# Shaping a minibinder for a GyrI-like protein, swap by swap

The target is a GyrI-like small molecule binding protein from Larkinella.

Target sequence: MQLKKAPSLTTLAFSTRTTLPELNAFVRTVARQLYREAVRLDLEITGPIIWQYDGVDGKPETVFQLDILLPIHSAQGEPADTLAFKTVAAFSCASVEHTGPWDGLAIVYPSLRSRLMQEGYQQGARSREVYINMDFENPANNVTEIQVQII

Starting minibinder: MPRYLTFTYPVPVRVRVPDSLPERILRRVARDARRILRRLARLTDDDIVEIVENNPNPAVVRALLAARRRLRARAAA

Predicted structure:
């Protein structure tokens, strides 16, 4: 576990309200849309795609905010109606990296949150998954950074 | 100190990668990026969109688009 301040980012974003069971609908499809738009608008990509969650409580019926973010150097042109340029603020977080299939993240989040509680940190409503490496053919190669907001 | 993958053909480009990325994954990413970059000068915009839409590896996509931006900047000068 590492404590850090994630920097402010300029992003091309897909934003929606959704639930945990519905998340699979966005896997691969939104990333393809973001990258296609980055090519069309000649955007400079500066980092991996980030899934940002606001308001997840672990219950399947909870509706929360999902932002799927592609970091870029600067906004230019006009994105498709389903996308927008979005600046996300710096945020303080606890961070851990997970190597392997994404279904393992179900263990990572409770472990990280439990450690934060044990060490006396207050937790915010925001968390992020930073997809450092994605390999749909061999998920053992996935590298994902989990960030949980601290106050 | 940040880690980079560096490519020289068709133009110089560096892609930042995390220090924690396993070496076997880093080698695969570099190989895939190099393979695409060898063809970059011959690719149309439509070809690039197709590659980007179908390539699941974000570091390969970033290397490709960084190289493309540099080629386009050279052509405009």
């Amino acid at each position: 576990m590492q404590l850090k301040k994630a920097p402010s980012l300029t992003t091309l974003a897909f934003s929606t309200r959704t639930t945990l069971p519905e998340l699979n609908a966005f896997v691969r499809t939104v990333a393809r849309q973001l990258y296609r738009e980055a090519v069309r608008l000649d955007l400079e990509i500066t980092g991996p795609i980030i899934w940002q969650y606001d308001g997840v409580d672990g219950k399947p019926e909870t509706v929360f905010q999902l932002d799927i973010l592609l970091p870029i150097h600067s906004a230019q042109g006009e994105p498709a109606d389903t996308l927008a340029f979005k600046t996300v603020a710096a945020f303080s977080c606890a961070s851990v990296e997970h190597t392997g299939p994404w279904d393992g993240l179900a263990i990572v989040y409770p472990s990280l949150r439990s450690r934060l509680m044990q060490e006396g940190y207050q937790q915010g409503a925001r968390s992020r998954e930073v997809y450092i490496n994605m390999d749909f053919e061999n998920p053992a190669n996935n590298v994902t950074e989990i960030q949980v907001q601290i106050i | 100190m940040p880690r980079y993958l560096t490519f020289t053909y068709p133009v110089p480009v560096r892609v930042r990668v995390p220090d924690s990325l396993p070496e076997r994954i880093l080698r695969r990413v570099a190989r895939d990026a190099r393979r695409i970059l060898r063809r970059l000068a011959r690719l149309t915009d439509d070809d690039i969109v197709e590659i980007v839409e179908n390539n699941p590896n974000p570091a390969v996509v970033r290397a490709l688009l960084a190289a493309r931006r540099r080629l386009r900047a050279r052509a405009a000068a």

Every structure here is predicted, and every verdict on binding is computed from the modelled interface rather than measured.

## 1. V49L + N54R

With V49L + N54R, predicted affinity falls far below that of the starting design. Both swaps sit on the binder's second helix. L49 rests against target R36 and V39, as valine did, while position 54 trades a glancing contact with target R32 for one with target R28. Binder I48 also loses its packing against target V39. These small changes do not explain so large a drop, and the starting sequence remains the working design.

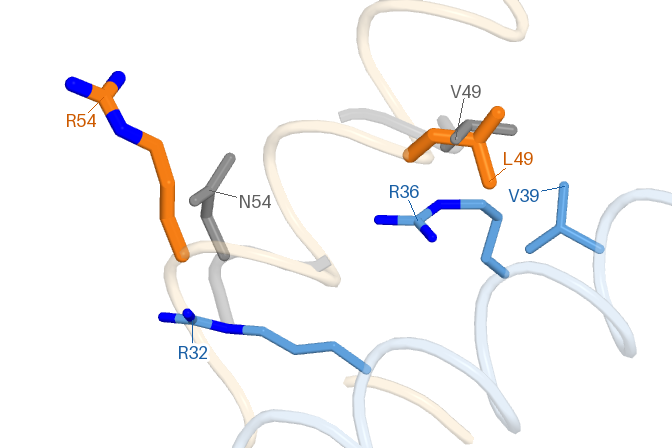
V49L + N54R beside target R32, R36 and V39, with old side chains in gray, new ones in orange and target residues in blue. The close-ups each come from a single predicted structure, whose polar contacts are dashed; the discussion ignores those that don't recur across predictions.

## 2. R28W + L65S

R28W + L65S scores far below the working design. Binder R28, on the first helix, had formed a salt bridge with target D135, and L65, on the third, had covered target V39 and I45. Tryptophan removes the charge and serine removes most of the nonpolar surface. Either loss could matter, but the variant cannot be placed reliably on the target, so its contacts are unknown.

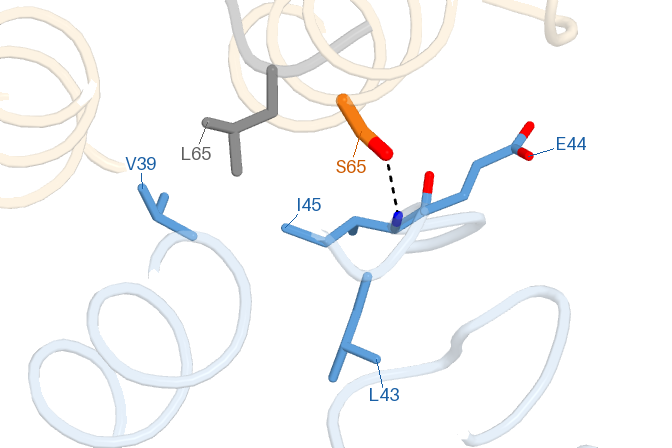
L65S with target V39, L43, E44 and I45.

## 3. I25M + E53M + L65E

Predicted affinity falls steeply with I25M + E53M + L65E, and again no dependable binding arrangement emerges. In the working design, first-helix I25 lies against target N133 and N141, while second-helix E53 makes a backbone hydrogen bond to target R32 and a salt bridge with target R36. Methionine cannot form that bridge. Glutamate at 65 would also put a charge against nonpolar target V39 and I45, a plausible cost that cannot be separated from the others.

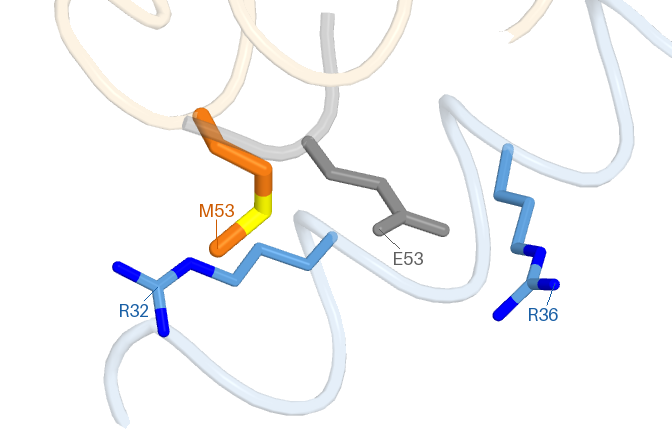
E53M near target R32 and R36, with the variant overlaid on the earlier design's pose.

## 4. V49L + P58S

V49L + P58S scores above the working design. L49 keeps valine's partners, target R36 and V39. At the start of the third helix, P58 had only grazed target Y35, Y131, I132 and N133, whereas serine settles against target P48. The gain comes even though binder L65 leaves target I45 and binder R68 loses its salt bridge with target D42.

Variant 1 also contained V49L, so the different outcome points to the accompanying swaps. Perhaps serine, small and less constrained than proline, fits more easily beside the target's loop. Both swaps enter the working design.

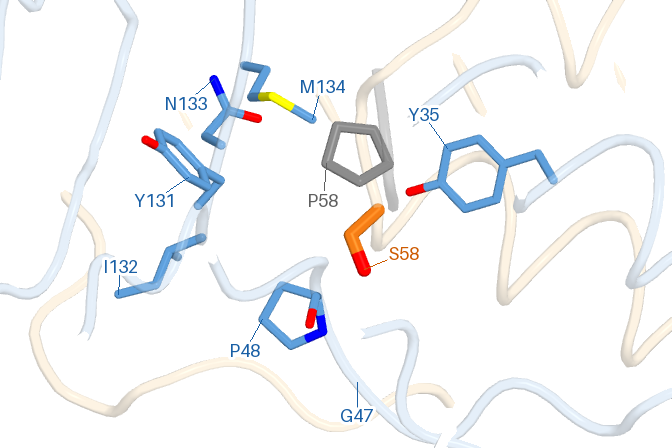
P58S among target Y35, G47, P48 and Y131 through M134.

## 5. N57Y + S58L

After N57Y + S58L, predicted affinity falls sharply. Binder N57, in the loop before the third helix, had hydrogen-bonded to target N133, and S58 had touched target P48. Both replacements are bulkier and less polar, so crowding or loss of the hydrogen bond may be responsible. The modelled complex is too uncertain to tell.

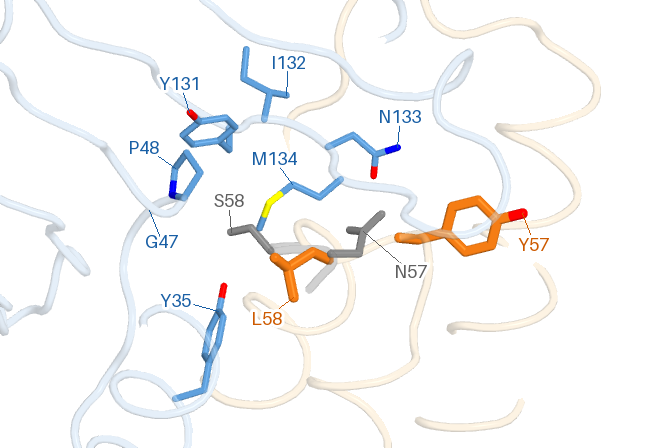
N57Y + S58L with target Y35, G47, P48 and Y131 through M134.

## 6. L49M + V61S

The variant L49M + V61S lands far below the working design. Methionine at 49 retains the packing against target R36 and V39. On the third helix, however, V61 had leaned on target Y35, and serine finds no lasting partner. Binder L65 picks up Y35, while binder P56, S58 and R62 lose target M134, P48 and T46, respectively. Removing a nonpolar neighbor of the tyrosine ring looks like the likelier cause, though the methionine may contribute.

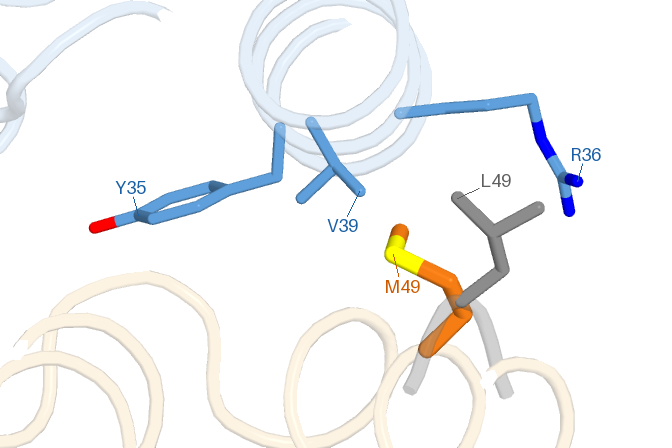
L49M beside target Y35, R36 and V39.

## 7. V29I + V52T + P56M

V29I + V52T + P56M brings a large fall in predicted affinity. First-helix position 29 still just brushes target N133, and second-helix T52 meets target Y35 as valine did. In the loop, M56 keeps proline's partners, target M134 and F136, and reaches target R28 and A31 too. Binder L65 even regains target I45.

The contacts alone do not account for the result. Possibly the loop needs proline's rigidity, or threonine's hydroxyl is poorly satisfied where valine offered a methyl group.

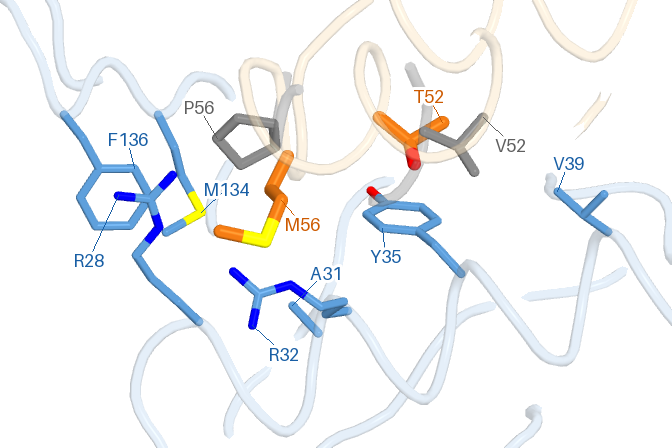
V52T + P56M with target R28, A31, R32, Y35, V39, M134 and F136.

## 8. S58R + R62E

S58R + R62E, both on the third helix, scores far below the working design. R58 keeps target P48 and adds G47. Binder R62 had stretched along target I45, T46 and G47, but the shorter glutamate reaches only I45, and binder P56 loses target M134. Reversing the charge near a target loop that carries acidic D42 and E44 may be unfavorable, as may the extra bulk at 58.

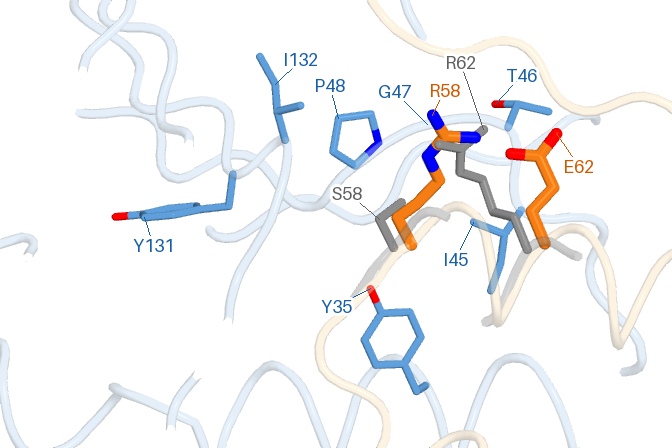
S58R + R62E beside target Y35, I45 through P48, Y131 and I132.

## 9. N54R + V61I

Predicted affinity is essentially unchanged by N54R + V61I. Isoleucine packs against target Y35 just as valine did, suggesting that this spot accepts a slightly larger branched, nonpolar side chain. Position 54 gives up its faint contact with target R32 and gains nothing steady. Neither swap is carried forward from this variant.

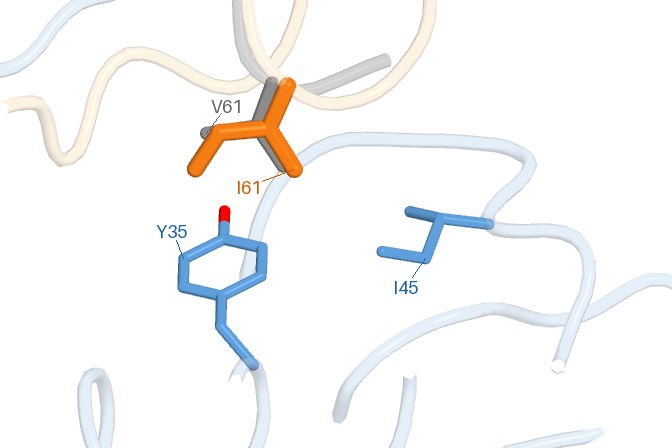
V61I next to target Y35 and I45.

## 10. A41G + A67L

With A41G + A67L, predicted affinity rises. Neither position, 41 in the loop after the first helix or 67 on the third helix, holds a steady contact with the target before or after.

The interface changes elsewhere. Target R32 gains packing from binder V52 and a salt bridge from binder E53, and the backbones of binder P56 and target F136 form a hydrogen bond. Meanwhile, binder L21, P56 and S58 let go of target V143, M134 and P48, respectively. A more flexible loop or a larger helix residue may adjust how the helices sit. Both swaps join the working design.

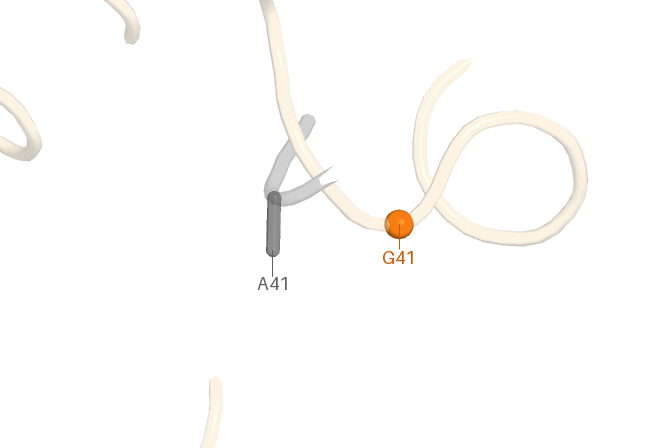
A41G, with no target residue near enough to be drawn.

## 11. P22K + L49F + R69L

P22K + L49F + R69L scores far below the new working design. Binder loop residue P22 had rested on target V143, whereas lysine only skims target T99. Phenylalanine at 49 keeps target R36 but misses V39.

On the third helix, R69 had formed salt bridges with target D42 and E44, hydrogen-bonded to the D42 backbone and packed against target L43 and E44. Leucine still touches D42 and E44 but cannot pair with their charges. That seems a poor match for an acidic loop, although every swap here gives something up.

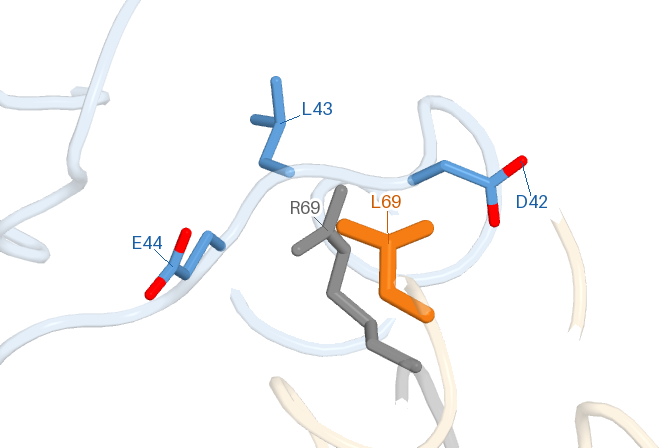
R69L facing target D42, L43 and E44.

## 12. P12A + V61A

Predicted affinity falls a long way with P12A + V61A. Loop position 12 has no stable target contact in either form, while alanine at 61 loses valine's hold on target Y35. Binder V52 and E53 also lose their interactions with target R32. New contacts, from binder D45 to target V39 and binder R68 to target D42, apparently do not compensate. As in variant 6, a smaller residue at 61 accompanies a large drop, though losing P12 could affect the binder's fold.

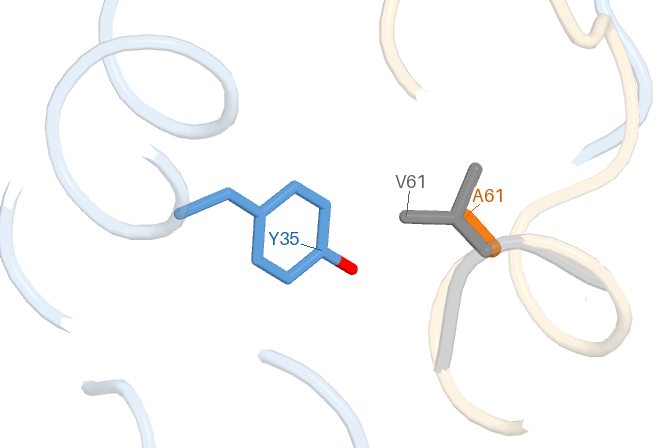
V61A beside target Y35.

## 13. L5F + I25T + L49E

The combination L5F + I25T + L49E scores far below the working design. Position 5, on the binder's first strand, stays out of the interface. I25 had packed against target N141, and threonine merely grazes target N133. E49 gains a salt bridge with target R36 but gives up leucine's packing on R36 and V39, suggesting that a charge pair may not replace nonpolar cover here. Binder N57 also loses its hydrogen bond to target N133, and binder L65 moves from target I45 to V39, so no single cause stands out.

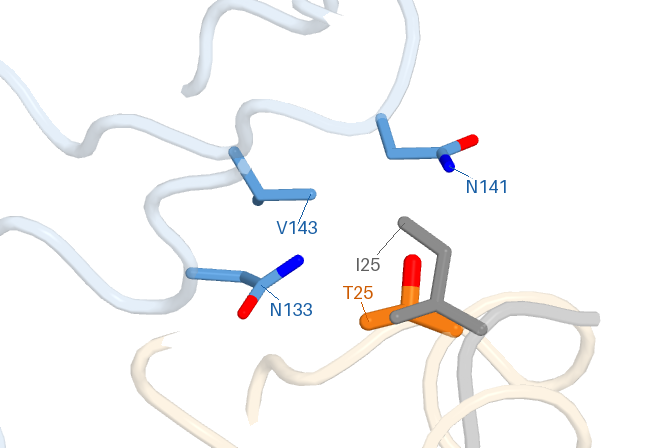
I25T near target N133, N141 and V143.

## 14. T8S + L40R + N54R

Predicted affinity rises with T8S + L40R + N54R. Binder positions 8, in a loop, and 40, on the first helix, make no steady target contact before or after. Position 54 only exchanges a light touch on target R28 for one on target E137.

The binder as a whole shifts, however. Its R24 now forms salt bridges with target D135 and E137, and its P22 moves from target V143 to N133, while its L21 and I25 leave target I132 and N141. Added positive charge may favor this placement by the acidic loop, but N54R brought no gain in variants 1 and 9 and cannot take the credit alone. All three swaps pass into the working design.

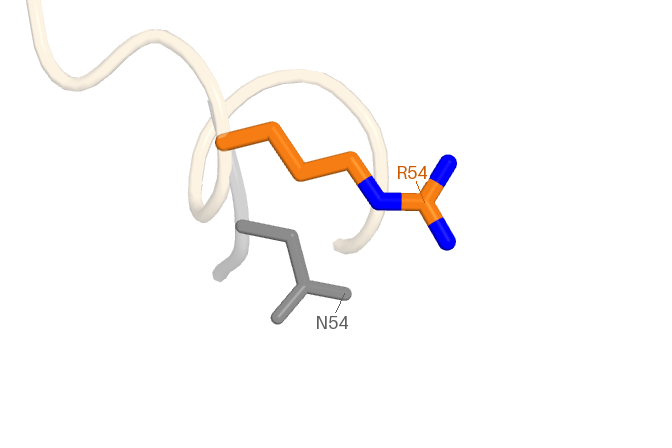
N54R, with no target residue close enough to appear.

## 15. N57I + S58M + R62W

N57I + S58M + R62W produces a steep fall in predicted affinity and leaves the binder's placement unresolved. In the working design, N57 hydrogen-bonds to target N133. S58 lies against target Y35, makes a backbone hydrogen bond to it and bonds to the backbone of target G47. R62 bonds to the backbone of target I45 while lying along I45 and T46. Large, mostly nonpolar replacements probably disrupt this close polar network.

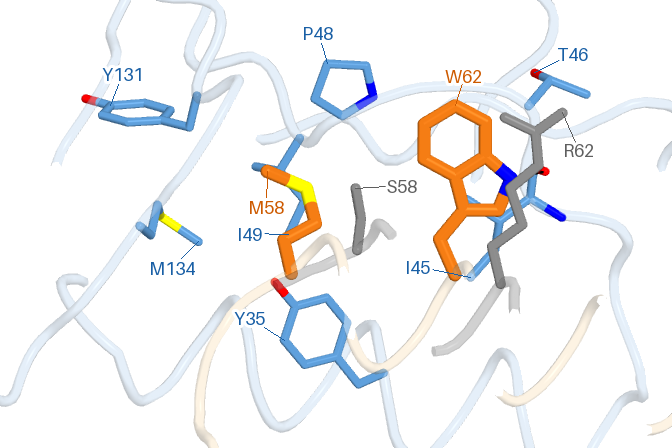
S58M + R62W among target Y35, I45, T46, P48, I49, Y131 and M134.

## 16. E53Q + S58A

E53Q + S58A scores about level with the working design. E53 had made salt bridges with target R28 and R32 and a backbone hydrogen bond to that R28, and glutamine keeps none of them. A58 preserves the packing and backbone hydrogen bond with target Y35 but lacks the hydroxyl for target G47. Those lost bonds appear dispensable here, and small size may be what matters at 58. Neither swap is kept.

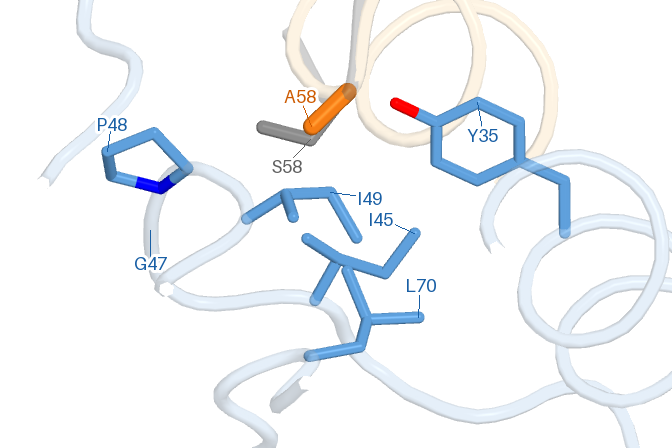
S58A with target Y35, I45, G47, P48, I49 and L70.

## The final design and what the target wants

The best design overall is variant 14, which carries T8S + L40R + A41G + V49L + N54R + P58S + A67L. Its predicted affinity is far above that of the start, and its interface is modelled with confidence.

Final sequence: MPRYLTFSYPVPVRVRVPDSLPERILRRVARDARRILRRRGRLTDDDILEIVERNPNSAVVRALLALRRRLRARAAA

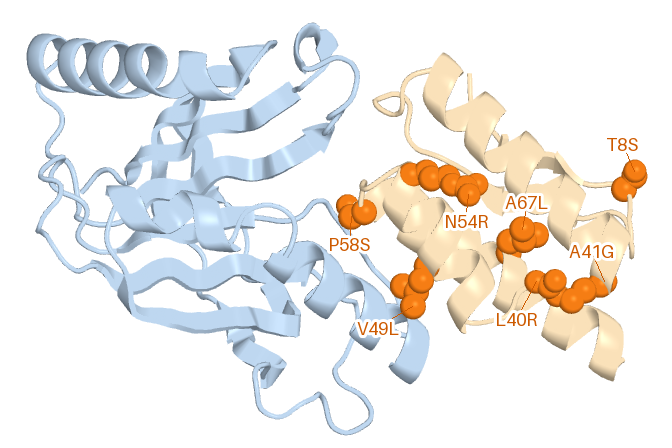
The whole final complex, with the target in pale blue, the binder in pale orange and side chains that differ from the start as orange spheres.

The predictions favor nonpolar cover for target Y35, V39 and I45, supplied by binder I48, L49, V52, V61 and L65. Valine or isoleucine suits position 61, and a branched aliphatic residue such as leucine suits 49. Beside this patch, they favor proline at 56 against target F136, asparagine at 57 for target N133, and a small serine or alanine at 58.

Around the edge, the favored designs present arginines: binder R24 and R28 toward target D135 and E137, R69 toward target D42, and R62 and R68 toward the target backbone at I45 and V39. The charge on binder E53 seems less important, and positions outside the interface are worth exploring.

Because the swaps came in groups, the cautions are inferences. The predictions argue against shrinking 61, making 52, 61 or 65 polar, placing an aromatic or acidic residue at 49, adding bulk at 56 through 58, and removing the arginines that face the target's acidic loops.